The target is an archaeal HAD family phosphatase: MPVKAVIFDLDDTLVENRESFSSMRERYERRLREEGYPPPGEGPGLLEGVEELCRRIGDSRPMKLLEELEMERAETSSPGEGAEELLRWLKERGIKVGVVTRNSRRAALRALGPMADLVDVLLTRDDTEVVKPHPGQILRALEILGVRGEECVVVGDYVYDVEAARGAGCTAVCLGGRAKGDFNIERLEELKNLLQKI

The starting nanobody, numbered sequentially along its chain: QVQLVETGGGLVQAGGSLRLSCAASGNTFGLSIMGWYRQAPGKQRELVAAIAVNGNTDYADSVQGRFTISRDNAKNAVYLQMNSLTPEDTAVYFCNAILAPIGRGAREEQYWGQGTQVTVSS

In silico complex, binder last:
Amino acid sequence: MPVKAVIFDLDDTLVENRESFSSMRERYERRLREEGYPPPGEGPGLLEGVEELCRRIGDSRPMKLLEELEMERAETSSPGEGAEELLRWLKERGIKVGVVTRNSRRAALRALGPMADLVDVLLTRDDTEVVKPHPGQILRALEILGVRGEECVVVGDYVYDVEAARGAGCTAVCLGGRAKGDFNIERLEELKNLLQKI
Amino acid sequence: QVQLVETGGGLVQAGGSLRLSCAASGNTFGLSIMGWYRQAPGKQRELVAAIAVNGNTDYADSVQGRFTISRDNAKNAVYLQMNSLTPEDTAVYFCNAILAPIGRGAREEQYWGQGTQVTVSS
Repeated sequence: MPVKAVIFDLDDTLVENRESFSSMRERYERRLREEGYPPPGEGPGLLEGVEELCRRIGDSRPMKLLEELEMERAETSSPGEGAEELLRWLKERGIKVGVVTRNSRRAALRALGPMADLVDVLLTRDDTEVVKPHPGQILRALEILGVRGEECVVVGDYVYDVEAARGAGCTAVCLGGRAKGDFNIERLEELKNLLQKI
Repeated sequence: QVQLVETGGGLVQAGGSLRLSCAASGNTFGLSIMGWYRQAPGKQRELVAAIAVNGNTDYADSVQGRFTISRDNAKNAVYLQMNSLTPEDTAVYFCNAILAPIGRGAREEQYWGQGTQVTVSS
């Protein structure tokens, strides 16, 4: 089947973050404590813990603070090596481009910057009821783009991306070695050759 | 195209309550953040409250604790419960919706209702 769409993760895939996620998490937890809030709840990730906290205390401030920290992180991000060139290459060939992320919409748009003009659909935590590793964001993107899962490649750098891709019936491509995809690549530019072979 | 229709505005005495409703219709595929803005005479339109698909909310400082935004994703509707109203809340209230980008680029598409008048008498 010819590939008709590629859906990318944002952080450490299309953009490079100067600040690691663990550093941002530490800053978030410090600021949360400084404002007098309890720590985030237990969960598979920070986002889920913050959602639980907001429900438990009846206050959305912890989620607003997370968005602020995500914005700060996005302000120092830069395009990933070869990212803009790859997006243009895809658009020139009529391949649809999607982005799915656990980030807020504001932070995602800030991190994408001018690359947002090359993206056909952006689905953030603000746009869907569920986020990765649940396949729902990818399934929604497929629906919007008008393509089937077997016509789509999902590219990300983490196990959440691989799990979400497979749950949506898509080919999982992992950038780097942090997870095992159906294929692994070291640099985004390698995707061009991969798409021509599969 | 998306159409947004507000209902529930009107005249109320200070200290009273109103509930605004807004339903989206038309091509609502990709409907994302919904919310309420208001514009008083001679002032710029300002955010009152917004709510994401997942239920996360954002409120203007001036309404925090008095207003509650909610949404029904199945009906593509957003609601604003306004309690403890004061004359300073008098304004035209506009429903707002953002659609996830469809087609060219990740640019936001914003849609606005025609507005509903809320008047709070002293």

All structures and outcomes here are computed predictions, with no binding measurements behind them.

## Design 1

Problem: How does Arg107Leu, in CDR3, compare with the starting nanobody?

Solution: It ranks about level, so the start remains the running best. Arginine forms a salt bridge with target Asp117, whereas leucine nestles against target Leu109, Ala116, Val119 and Leu122. Nearby backbone hydrogen bonds to target Ala116 and Val119 are lost, perhaps helping to cancel the hydrophobic gain.

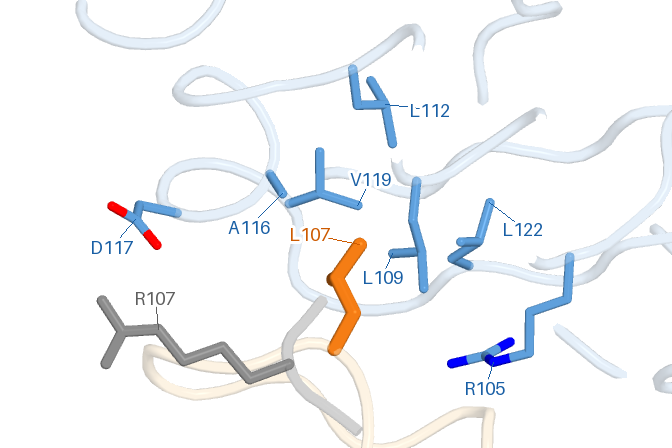
Arg107Leu near target Leu109, Asp117 and Leu122, with the old side chain gray, the new one orange and target residues blue. In every panel, a dashed line is a polar contact in that particular model; a bond that most other predictions lack is treated as absent in the text.

## Design 2

Problem: What does Ala106Gly do in CDR3?

Solution: It is far superior by the score and becomes the running best. Position 106 trades contacts with target Ala116, Val119 and Leu122 for a backbone hydrogen bond to target Asp117, while binder Arg107 loses its salt bridge. The backbones of binder Leu99 and Ala100 now bond to target Arg105 and Leu122, respectively. Glycine's flexibility probably lets the loop settle differently.

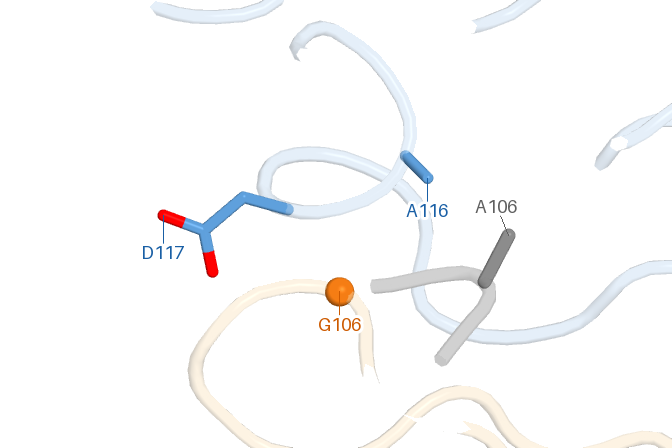
Ala106Gly beside target Ala116 and Asp117, with the old binder overlaid on the new pose.

## Design 3

Problem: How does Asn56Tyr + Pro101Met, in CDR2 and CDR3, fare?

Solution: The pair outperforms the running best in silico and is carried forward. Binder Asn56 only grazes the target, but the larger tyrosine rests against target Met63 and Lys64. Methionine keeps proline's contact with target Ile144. The ring's added coverage is a plausible cause, though neither edit is tested alone.

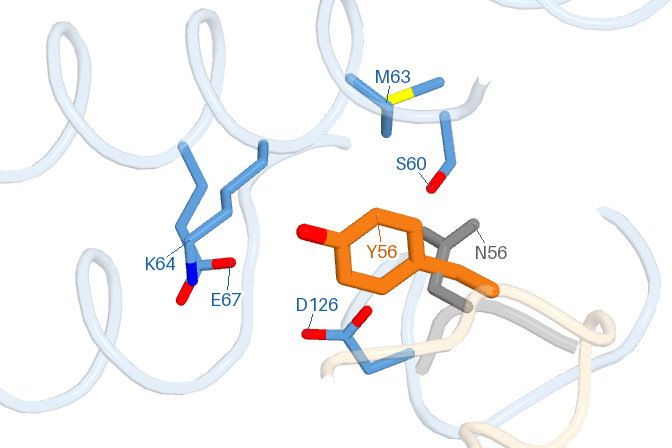
Asn56Tyr near target Met63, Lys64 and Glu67.

## Design 4

Problem: What follows from Gly30Phe + Leu99Tyr + Gly106Arg, in CDR1 and CDR3?

Solution: The design ranks far lower and is dropped. Phenylalanine reaches target Ile144, but tyrosine loses the backbone bond to target Arg105, and arginine loses the one to target Asp117. Binder Ala100 also lets go of target Leu122. A disturbed CDR3 seems to outweigh the new contact.

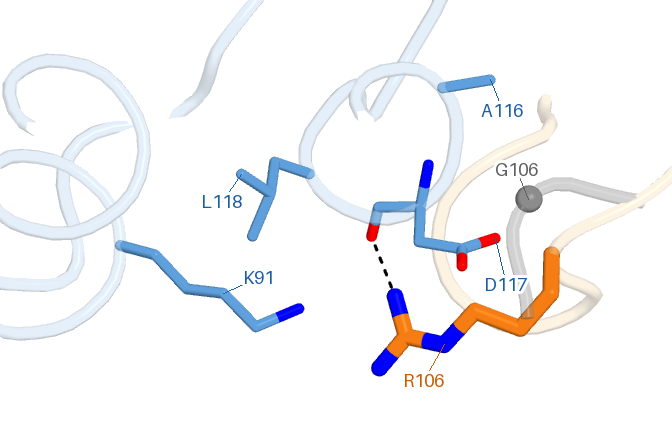
Gly106Arg near target Ala116, Asp117 and Leu118.

## Design 5

Problem: How does Phe29Leu + Leu31Asp + Tyr56Leu, in CDR1 and CDR2, compare?

Solution: By the model, it is far less likely to bind, and the running best stands. The edits remove aromatic rings lying against target Glu143 and Ile144, and against target Met63 and Lys64, and add a charge at position 31. The model cannot place this binder reliably, so contacts cannot single out a cause.

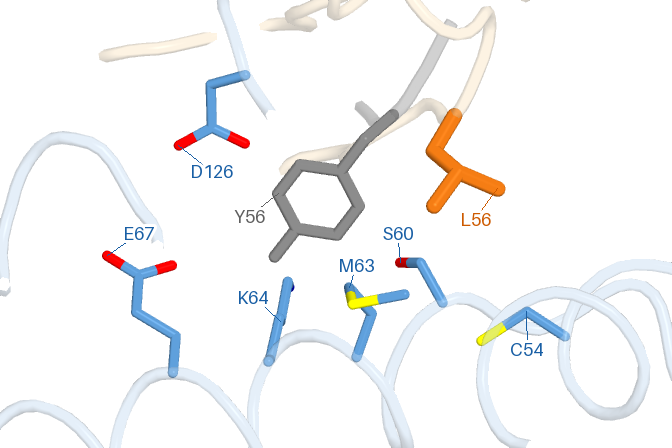
Tyr56Leu near target Cys54, Met63 and Lys64.

## Design 6

Problem: What comes of Phe29Ser + Ala52Pro + Met101Glu, one edit in each CDR?

Solution: This design ranks higher and becomes the running best. Serine gives up target Ile144 but still touches target Glu143 and keeps the backbone bond to target Arg140. Proline stays against target Asp126, and glutamate against target Ile144. Binder Leu31, Val53 and Tyr56 gain contacts with target Arg140, Glu129 and Glu51, respectively. Proline may steady CDR2, but the credit cannot be divided.

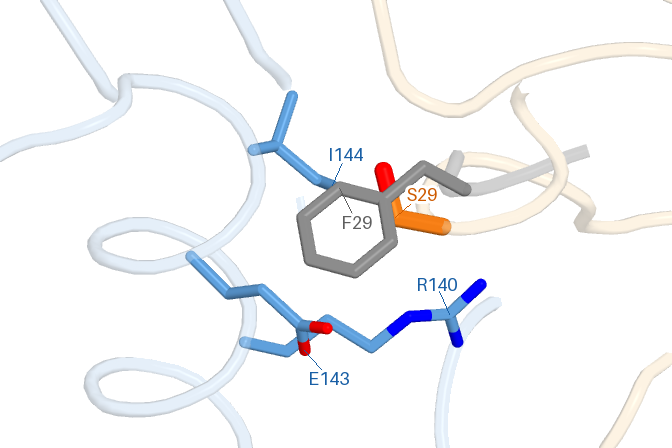
Phe29Ser beside target Arg140, Glu143 and Ile144.

## Design 7

Problem: What is the effect of Ser32Asn + Ile98Tyr, in CDR1 and CDR3?

Solution: It underperforms by a wide margin in silico and is discarded. In the running best, serine hydrogen-bonds to target Asp127 and isoleucine leans on target Arg105. Both replacements are bulkier and might crowd the interface, but no dependable pose emerges to show this.

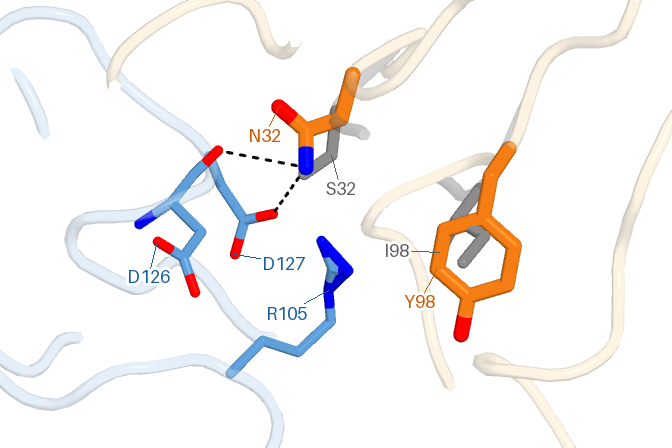
Ser32Asn + Ile98Tyr near target Arg105, Asp126 and Asp127.

## Design 8

Problem: Where does Tyr56Asn + Ile98Ala, in CDR2 and CDR3, rank?

Solution: It ranks far lower, so neither edit is kept. Tyrosine covers target Glu51, Cys54 and Met63, and isoleucine meets target Arg105. Neither smaller replacement holds a lasting contact, suggesting that reach matters at one or both positions.

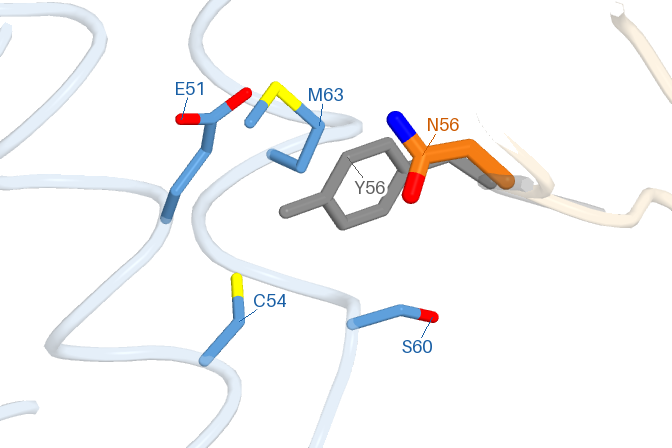
Tyr56Asn near target Glu51, Cys54 and Met63.

## Design 9

Problem: What happens with Asp58Ala, in CDR2?

Solution: A much weaker binder is expected, and aspartate stays. Its carboxylate forms a salt bridge with target Lys64, which alanine cannot do, and the pose becomes uncertain. Since this edit comes alone, it points to the charge pair as an anchor.

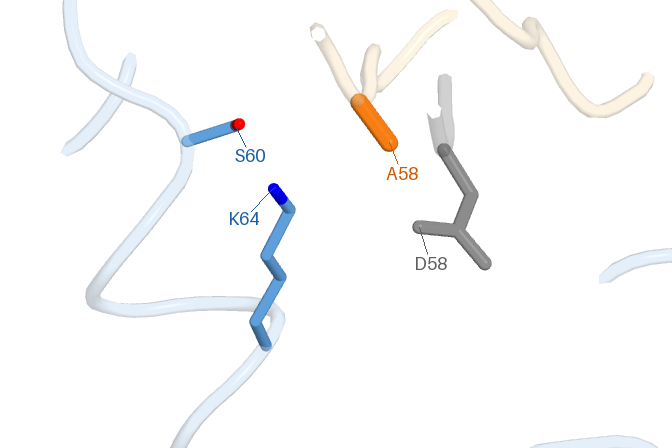
Asp58Ala near target Ser60 and Lys64.

## Design 10

Problem: How does Leu99Met + Gly105Glu, both in CDR3, perform?

Solution: It is about equal by the score and is not adopted. Position 99 still bonds to target Arg105, and position 105 to target Asp117. Both bonds use the binder's backbone, which may explain why these side chains can be exchanged.

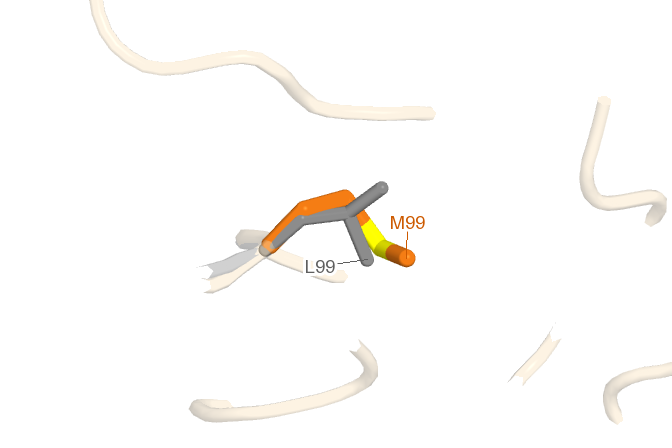
Leu99Met, with no target residue close enough to draw.

## Design 11

Problem: What does Ala100Tyr do in CDR3?

Solution: It is far inferior by the score, so alanine remains. Alanine touches target Leu123 while its backbone bonds to target Arg105 and Leu122. Tyrosine only rests against target Arg105, and CDR1 loses its bonds to target Arg140. The ring is probably too large to let the backbone approach the target's strand.

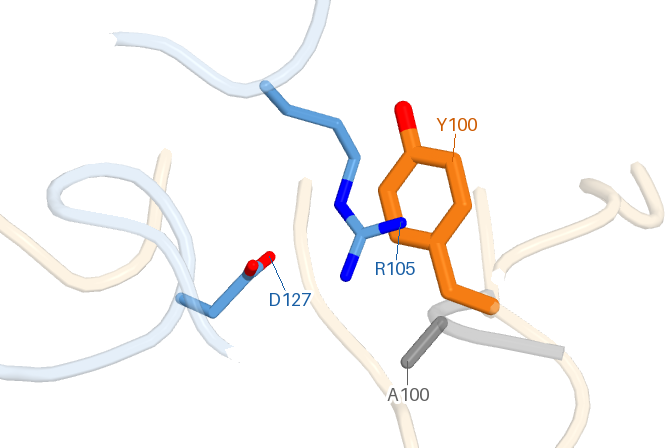
Ala100Tyr near target Arg105 and Asp127, with the old binder overlaid on the new pose.

## Design 12

Problem: How does Ser29Gln + Thr57Leu, in CDR1 and CDR2, fare?

Solution: The pair ranks lower and is set aside. Glutamine keeps the backbone bond to target Arg140 but loses touch with target Glu143. Position 57 stays peripheral, though neighbouring binder Asp58 fits less snugly against target Lys64. Either loss could contribute.

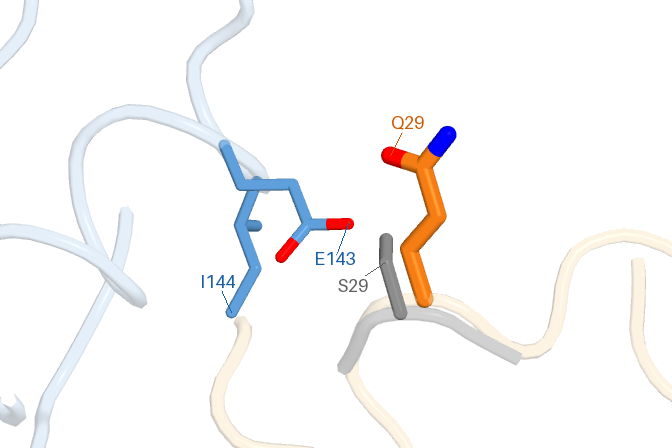
Ser29Gln beside target Glu143 and Ile144.

## Design 13

Problem: What results from Glu108Asp, in CDR3?

Solution: The ranking is essentially unchanged, and glutamate is retained. The shorter aspartate preserves the salt bridge with target Arg105 but no longer meets target Leu109, so that extra contact appears dispensable.

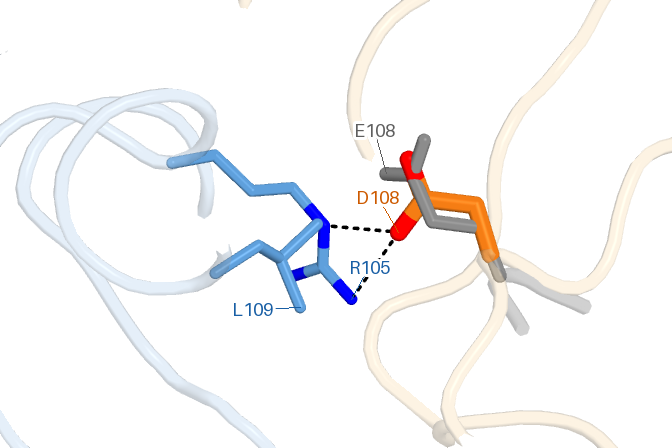
Glu108Asp beside target Arg105 and Leu109.

## Design 14

Problem: How does Gly105Asp + Gly106Thr, in CDR3, compare?

Solution: The model finds it far less likely to bind, and both glycines stay. Each glycine bonds through its backbone to target Asp117. Threonine keeps that bond, but aspartate loses it. Charge repulsion is a doubtful explanation by itself, since Design 10 tolerates glutamate at 105; branched threonine may instead strain the loop.

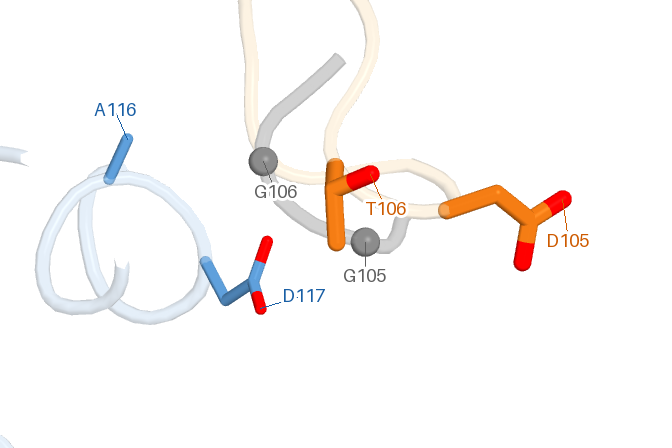
Gly105Asp + Gly106Thr near target Ala116 and Asp117.

## Design 15

Problem: What is the outcome of Gly106Val, in CDR3?

Solution: It underperforms heavily in silico and is not kept. Binder positions 105 and 106 both lose their bonds to target Asp117, and binder Ala100 loses its bond to target Arg105. Together with Design 2, this suggests a backbone shape that glycine adopts most easily.

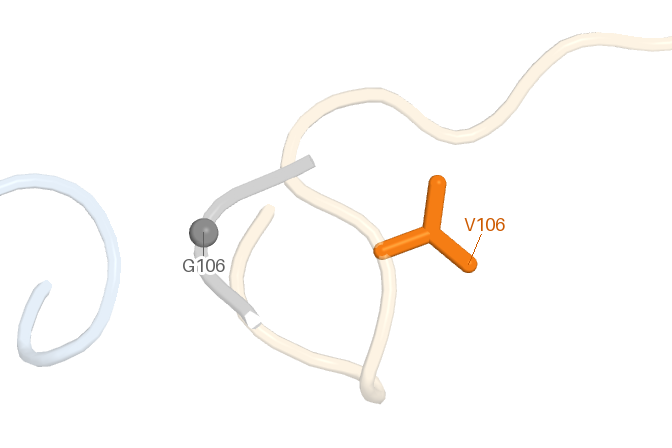
Gly106Val, with the old binder overlaid on the new pose and no target residue close enough to draw.

## Design 16

Problem: What does Asn54Ala do in CDR2?

Solution: It is inferior by the score, so asparagine stays. The amide hydrogen-bonds to the backbone of target Arg125. Alanine instead sits against target Asp126 and bonds to it backbone to backbone, while binder Val53 and Tyr56 lose target Glu129 and Glu51, respectively. The amide may help position the loop.

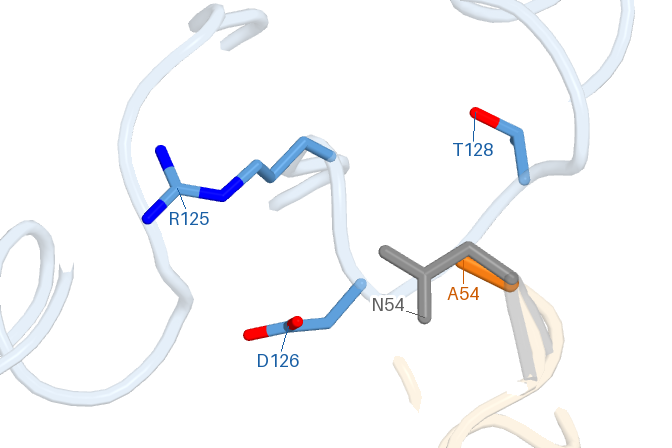
Asn54Ala near target Arg125, Asp126 and Thr128.

## What the predictions favor

Design 6 is the overall best, ranking far above the start with a confidently predicted interface. Relative to the start, it carries Phe29Ser + Ala52Pro + Asn56Tyr + Pro101Glu + Ala106Gly.

Its sequence: QVQLVETGGGLVQAGGSLRLSCAASGNTSGLSIMGWYRQAPGKQRELVAAIPVNGYTDYADSVQGRFTISRDNAKNAVYLQMNSLTPEDTAVYFCNAILAEIGRGGREEQYWGQGTQVTVSS

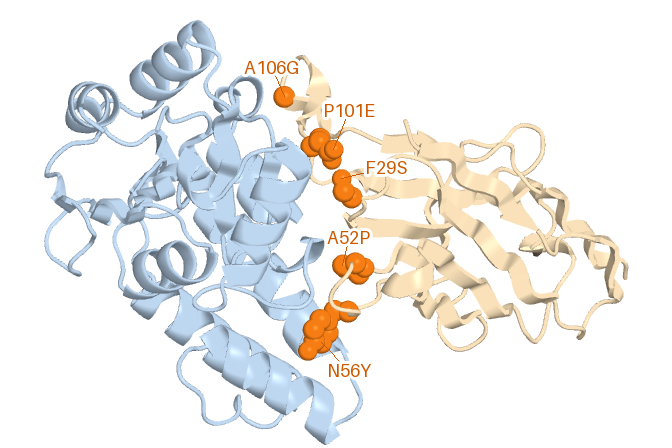
The final complex, with the target pale blue, the binder pale orange and side chains that differ from the start as orange spheres.

The predictions favor a CDR3 whose backbone can approach the target closely: glycine at binder 106 beside target Asp117, and small alanine at 100 beside target Leu122. Around target Arg105, they support keeping binder Ile98 and either acidic residue at 108.

In CDR2, they favor aspartate at 58 for target Lys64 and asparagine at 54 for the backbone of target Arg125. Tyrosine at 56, over target Met63, is supported only by combined edits, as are serines at 29 and 32 in CDR1, facing target Glu143 and Asp127.

The edits to avoid are those that add a side chain at binder 106, put a bulky ring at 100, or remove the charge at 58 or the amide at 54.